Scientist: The target is an mRNA interferase from Bacillaceae: MNVNKGDVYLADLGKGIESEQGGIRPVVIVSNHINNCYSPTVTIVPVTGQITEAKLPTHVELGFLINQERKSVVLVEQIKTISKKRLLQFITSLDSKLIDEIDDSISIQMQLVDF

The starting binder is a nanobody: QVQLVETGGGLVQAGGSLRLSCATSGFTLSVDINGWYRQAPGKERELVASILSNGNIDYADSVKGRFTISRDNAKNTISLEMNSLKPDDTAVYYCNIVDLRDDFGDNWGQGTQVTVSS

A model of the two together, with the target as the first chain:
């Protein structure tokens, strides 16, 4: 299975606890090309359509990119590793600007940069 | 409220056909991601067929050319036409809809049993 950083897949994340993003939902692949080529796992960030008042610097707006009638956001703070077997279907690929925004948010989440 | 009710399962001989139906409420089928899944005993649930938000349809390799997913937005139903059934198609079949407005995306029905005898 060939996956690329910035691809959006439908994935089965399984049951979440409380505010963990679970269930079947879109995810963005954020792992590097070597991981994506050789590992049975990938690193992802989940997508939600619940536009809440949460205002973390790690939220990246996708607007209507995934769904032309429903806004969505990437919750970068919920970054995690999943098996490639959880990836169900390719949806789309993000442009370089959105990939850069997600990368910046990962740096914020991991406190690799001042913010 | 959201609801999913699967019907149309049964016992059928290999080579036969079945049509599954999923009655839905609380979803917008033309916008949400529609899918049929199946789970055989002792196995993980797998995606069988899907209709993405943009209308693109995809099938698992094991069912391509034999199964057809469709939706009827006016009746709020998703269907799975299953032809040339094989014993390996024996499973409980579930429909699921991914509604991005609802973070509780684990809304599953009771499923409908399909048993294919040789």
């Amino acid at each position: 299975m060939n996956v690329n950083k910035g691809d959006v897949y439908l994935a089965d994340l399984g049951k979440g606890i409380e505010s963990e993003q679970g269930g079947i939902r879109p995810v963005v692949i954020v792992s590097n090309h070597i991981n994506n080529c050789y590992s049975p796992t990938v690193t992802i960030v989940p997508v939600t359509g619940q536009i809440t008042e949460a205002k973390l610097p790690t939220h990246v707006e996708l607007g209507f990119l995934i769904n032309q009638e429903r806004k969505s956001v990437v919750l970068v703070e919920q970054i995690k590793t999943i098996s490639k077997k959880r990836l169900l279907q390719f949806i789309t690929s993000l442009d370089s600007k959105l990939i850069d925004e997600i990368d910046d948010s990962i740096s914020i989440q991991m406190q690799l940069v001042d913010f | 409220q959201v609801q999913l009710v699967e019907t149309g399962g049964g016992l059928v001989q290999a080579g036969g056909s079945l049509r599954l139906s999923c009655a839905t409420s609380g979803f917008t089928l033309s916008v949400d991601i529609n899918g049929w899944y199946r789970q055989a005993p002792g196995k993980e649930r797998e995606l069988v067929a899907s209709i993405l938000s943009n209308g693109n349809i995809d099938y698992a390799d094991s069912v391509k050319g034999r199964f057809t997913i469709s939706r009827d937005n006016a009746k709020n139903t998703i269907s799975l036409e299953m032809n040339s059934l094989k014993p390996d198609d024996t499973a409980v079949y579930y429909c699921n809809i991914v509604d991005l407005r609802d973070d509780f995306g684990d809304n599953w029905g009771q499923g409908t049993q399909v048993t294919v005898s040789s």

Where does it sit?

Colleague: On target strands bearing Leu10, Ile24, Arg25, Leu88 and Gln89, and loops bearing Gly49, Asn67 and Arg70. Numbering is sequential along each chain, without an antibody scheme. Every structure and outcome here is computed, not measured, however plausible it looks.

Scientist: Mutations are always in the binder, and each trial is compared with the best design so far, the incumbent. The first pairs S53H in CDR2 with V98W in CDR3. Ser53 rests against target Asn67, and Val98 against Ile24. What happens?

Colleague: The pair ranks far worse, and no reliable pose emerges. Either larger side chain may crowd the interface.

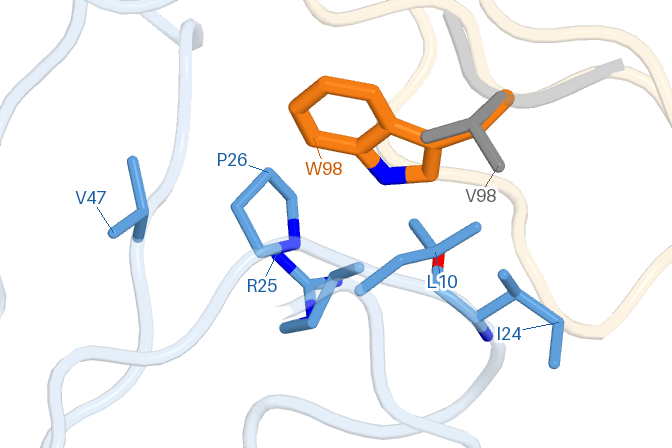
V98W near target Leu10, Ile24 and Pro26, with the old side chain gray, the new one orange and target residues blue. The close-ups each come from a single predicted structure, whose polar contacts are dashed; a bond that most other predictions lack is treated as absent in the text.

Scientist: What about N96M and L100M in CDR3? Asn96 grazes target Ile24, while Leu100 lies against Pro26 and hydrogen-bonds to Gly49, backbone to backbone.

Colleague: The predicted effect is negative. Met96 finds no steady partner, and Met100 keeps Pro26 but loses the Gly49 bond. Polar links to target Arg25, Gln50 and Arg70 also disappear, suggesting the loops settle differently.

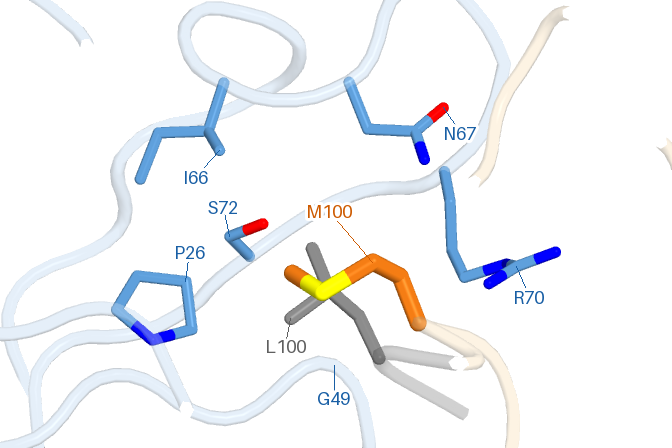
L100M near target Pro26, Gly49 and Asn67.

Scientist: And R101Y with D106L? Arg101 bonds through its backbone to target Gln50 and leans on the like-charged Arg70. Asp106 skims Gly14, Lys15 and Gly23.

Colleague: They underperform badly in silico. Without a dependable pose, the cause stays unclear.

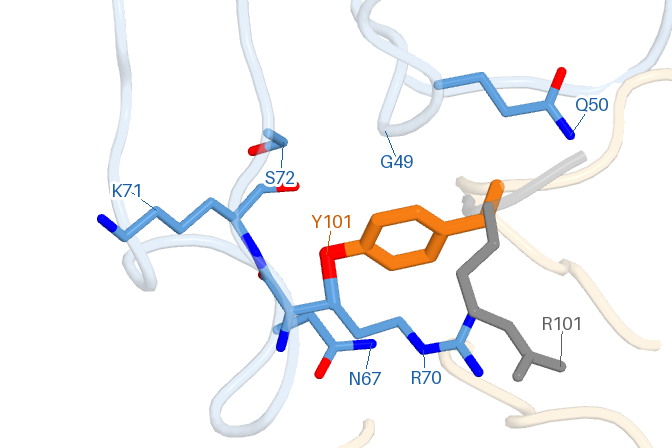
R101Y near target Gln50 and Arg70.

Scientist: Next is D58A in CDR2, where Asp58 sits against target Gln89.

Colleague: It ranks better and becomes the incumbent. Ala58 keeps that contact, perhaps without the cost of partly burying a charge. The binder's Arg101 loses its bond to Gln50 and Asp103 its salt bridge to Arg25, so contacts alone don't explain the gain.

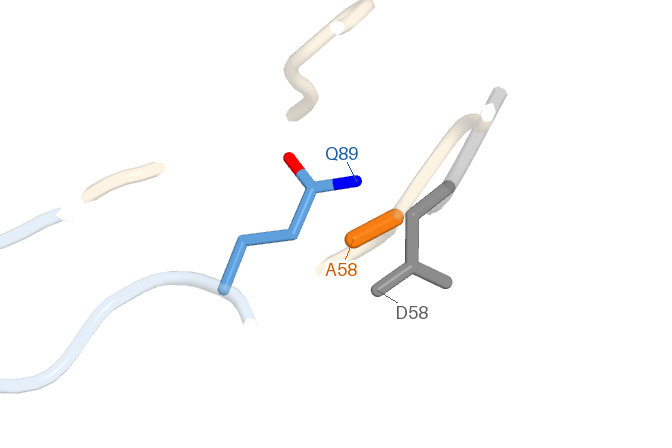
D58A beside target Gln89.

Scientist: How about S50G in CDR2 with D103K in CDR3? Ser50 hydrogen-bonds to target Gln89, and Asp103 now does so to Thr48.

Colleague: That is computed to be strongly unfavorable, with no trustworthy pose. Glycine removes a bonding hydroxyl, and lysine reverses a charge near target Arg25. Either could be responsible.

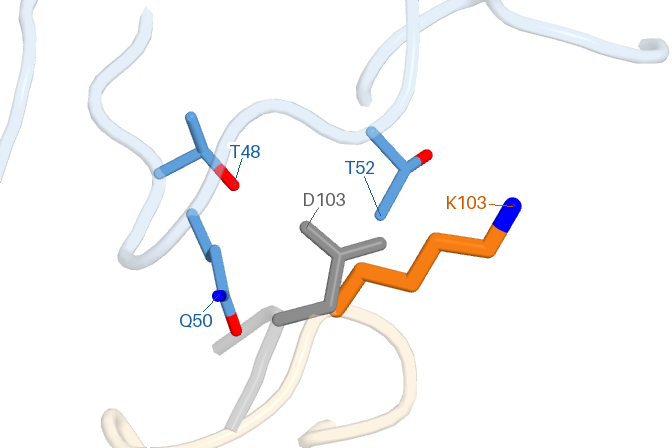
D103K near target Thr48 and Gln50, with the variant laid onto the earlier pose.

Scientist: What does L100R do alone? In the incumbent, Leu100 only brushes target Asn67 and Arg70.

Colleague: It is predicted to be very harmful. Arg100 makes just glancing contact with target Arg25, Gly49, Gln50 and Arg70, although the binder's Val98 gains Leu10 and Arg101 gains Gln50. Another positive charge near two target arginines is a plausible cause.

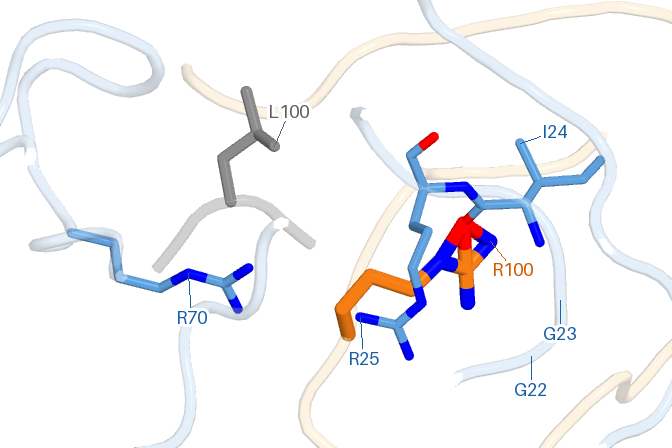
L100R near target Arg25 and Arg70, with the old binder laid onto the new pose.

Scientist: Then R101G with F104R, both in CDR3? Arg101 has only slight contact with target Arg70, as does Phe104 with Arg25 and Thr48.

Colleague: The ranking hardly moves, so the incumbent stays. Gly101 skims Gln50 and Arg70, and Arg104 has no stable contact. Perhaps neither original side chain contributes much here, or the effects cancel.

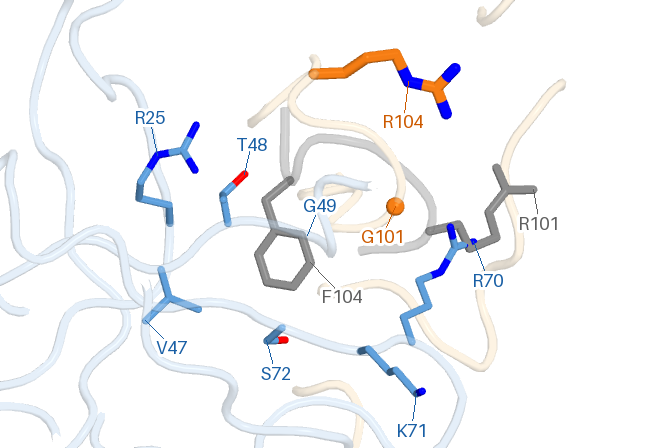
R101G and F104R near target Arg25, Thr48 and Arg70.

Scientist: And N96T with D102P in that loop? Asn96 grazes target Ile24, and Asp102 grazes Gly49 and Gln50.

Colleague: Together they rank much worse. Thr96 holds no steady contact, and Pro102 brushes Thr48 and Gln50. Such faint contacts explain little, though either mutation might distort the loop.

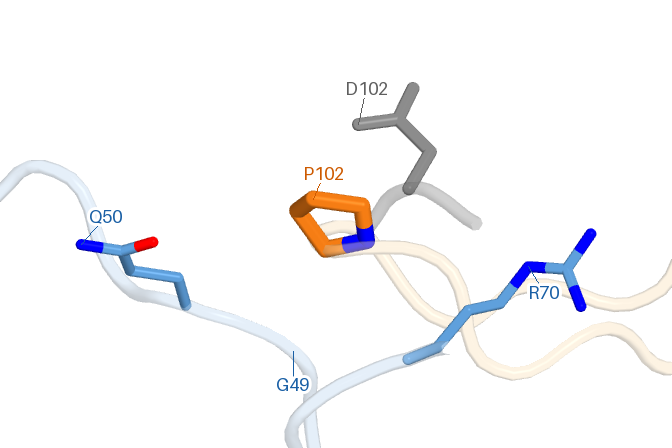
D102P near target Gly49 and Gln50.

Scientist: What of S50R with L100S? Ser50 bonds to target Gln89, and Leu100 lightly touches Asn67 and Arg70.

Colleague: The predicted effect is strongly negative. Arg50 forms a salt bridge with target Asp12 and Ser100 skims Asn67, but the pose shifts. Framework Tyr37 loses target Ile24 and Leu88, and framework Leu47 loses Leu88. One new ion pair apparently cannot replace that hydrophobic packing.

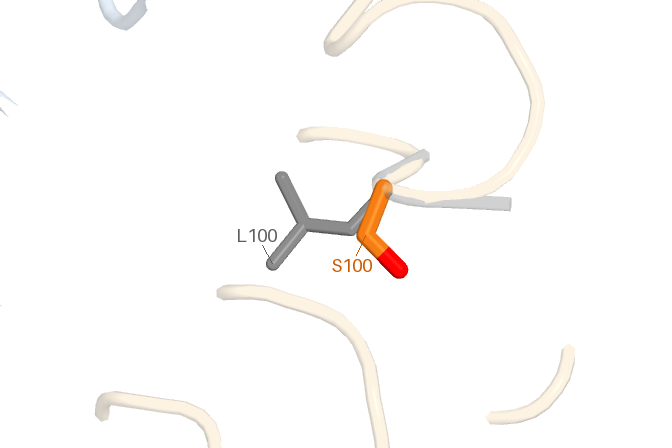
L100S, with the old binder laid onto the new pose and no target residue close enough to draw.

Scientist: Now V31L in CDR1 with D102N. Val31 bonds through its backbone to target Asn67 and touches Glu69, while Asp102 brushes Gly49 and Gln50.

Colleague: The pair is predicted to be harmless but no help, and isn't kept. Leu31 retains both contacts and reaches Arg70, and Asn102 skims Gln50. A backbone bond can survive a side-chain swap, which may explain the tolerance.

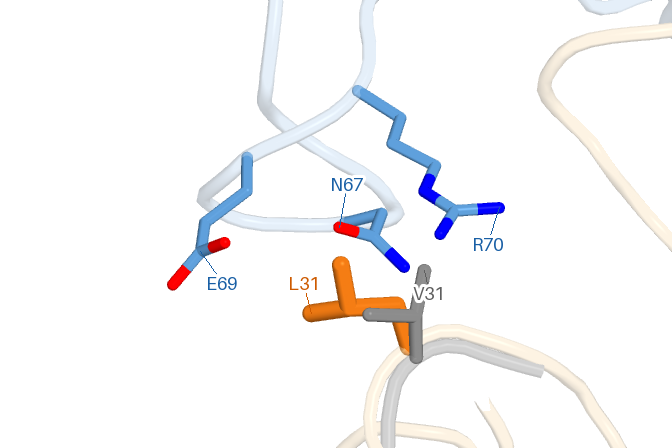
V31L beside target Asn67, Glu69 and Arg70.

Scientist: And V31L with D106N? Val31 has those same contacts. Asp106 now lies against target Gly23 and Ile24, hydrogen-bonding to the Ile24 backbone.

Colleague: This outperforms the incumbent in silico, and both mutations carry forward. Each keeps its contacts, while the binder's Phe104 gains packing against target Arg25 and Val47. A neutral amide may suit that backbone better than an acid, although no trial isolates D106N.

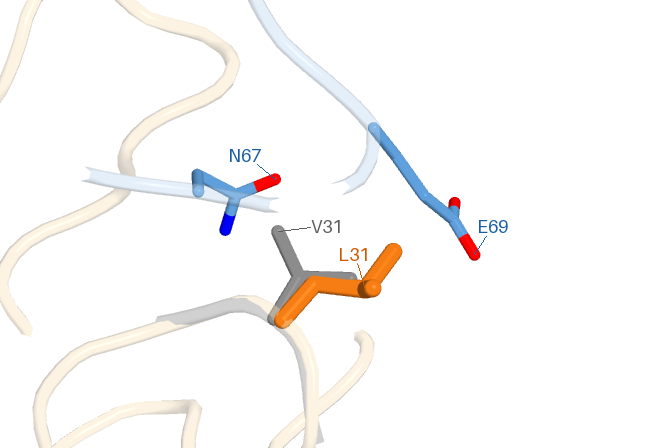
V31L beside target Asn67 and Glu69.

Scientist: What about N106Q, given Asn106's packing on target Gly23 and Ile24 and its bond to the Ile24 backbone?

Colleague: It ranks worse. Gln106 keeps the packing but loses the bond, probably because the extra methylene misplaces the amide. The binder's Leu31 also loses its bond to Asn67, and new CDR3 links to target Arg25, Asn67 and Arg70 don't appear to compensate.

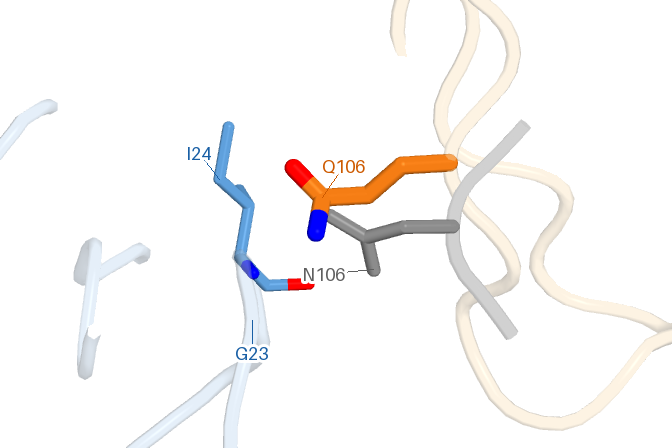
N106Q beside target Gly23 and Ile24.

Scientist: Suppose N106Q comes with N56W in CDR2. Asn106 is as before, and Asn56 has a backbone hydrogen bond to target Gln89.

Colleague: That is computed to be highly unfavorable. Gln106 again lacks its bond, and Trp56 merely grazes Gln89, though the binder's Asp103 gains a salt bridge to Arg25. Since N106Q alone costs less, the bulky tryptophan probably adds harm.

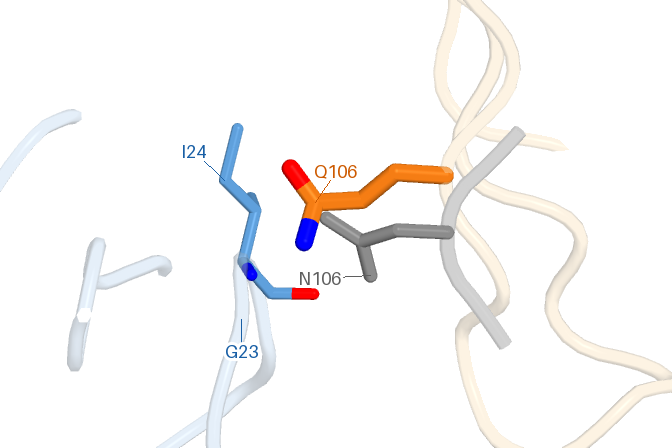
N106Q next to target Gly23 and Ile24.

Scientist: And L52P in CDR2? Leu52 nestles against target Gln89 and Ile91.

Colleague: It underperforms by a wide margin in silico. Pro52 keeps Gln89 but loses Ile91. Proline likely lacks the reach for that hydrophobic contact and may strain the backbone.

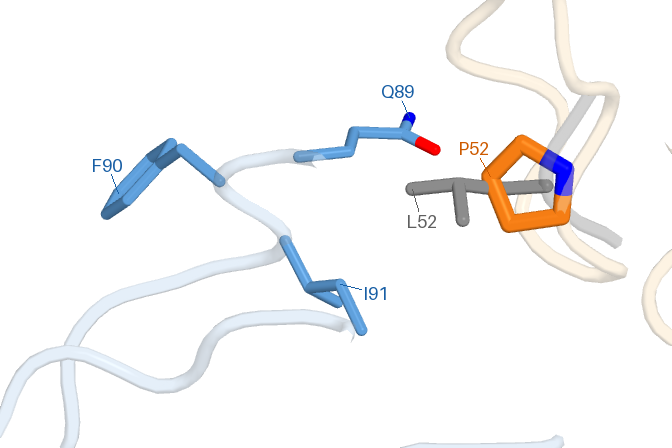
L52P near target Gln89 and Ile91.

Scientist: How do L100Q and R101L fare? Leu100 now rests on target Asn67, and Arg101 on the like-charged Arg70.

Colleague: They are predicted to be helpful, giving a new incumbent. Gln100 packs against Asn67 and Arg70, hydrogen-bonding to Asn67 and the Arg70 backbone. Leu101 stays on Arg70 without the repulsion, while the binder's Phe104 loses Gly49. The new bonds and the charge removal could both contribute.

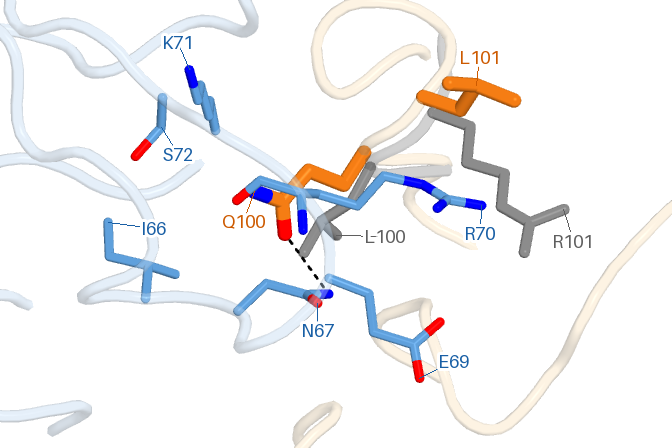
L100Q and R101L near target Asn67 and Arg70.

Scientist: What about D32N in CDR1? Asp32 starts out salt-bridged to target Arg70 but has no steady contact in the incumbent.

Colleague: It ranks about the same and isn't kept. Asn32 has no steady partner either, which likely explains the indifference.

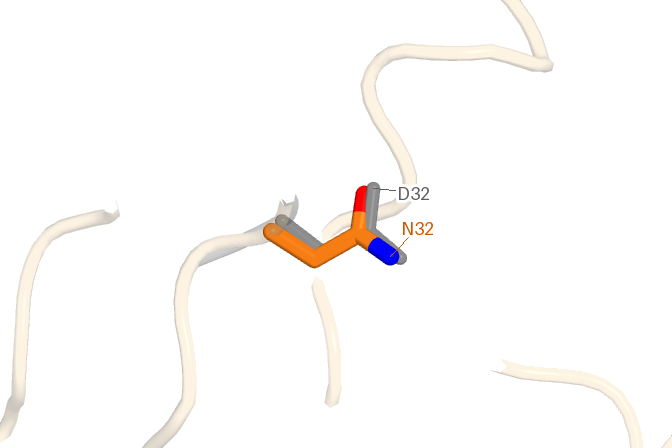
D32N, with no target residue close enough to draw.

Scientist: So which design is best overall?

Colleague: The one carrying V31L, D58A, L100Q, R101L and D106N. It ranks far better than the start, with a confidently predicted interface: QVQLVETGGGLVQAGGSLRLSCATSGFTLSLDINGWYRQAPGKERELVASILSNGNIAYADSVKGRFTISRDNAKNTISLEMNSLKPDDTAVYYCNIVDQLDDFGNNWGQGTQVTVSS

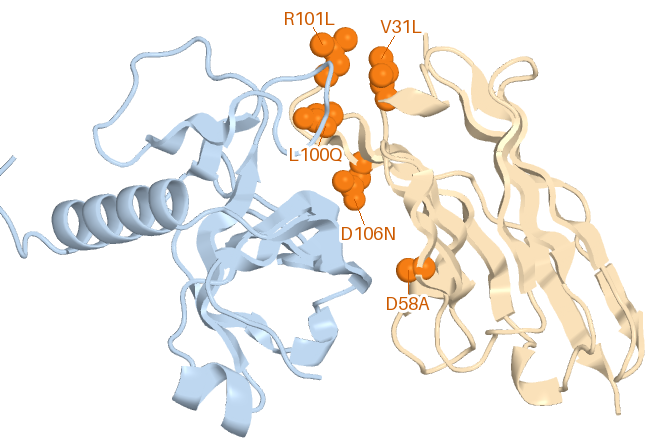
The final complex, with the target pale blue, the binder pale orange and side chains that differ from the start as orange spheres.

Scientist: What does this target want from a binder?

Colleague: The predictions favor hydrophobic cover for target Leu10, Ile24, Leu88 and Ile91, supplied by the binder's Ile33, Tyr37, Leu47, Leu52, Val98 and Trp108. Around target Gln89, they favor small side chains and hydrogen bonds, from binder Ser50, Asn56 and Ala58. Binder Phe104 covers target Arg25 through Pro26 and Val47 through Thr48, and binder Arg45 pairs with Asp12.

Near target Asn67 and Arg70, they favor uncharged residues: Leu31, the hydrogen-bonding Gln100 and Leu101. At binder position 106, a short amide reaches the target's Ile24 backbone better than a longer one. They disfavor arginine at 100, proline at 52 and, less certainly, bulk at 56 or any shift that pulls the framework off target Ile24 and Leu88.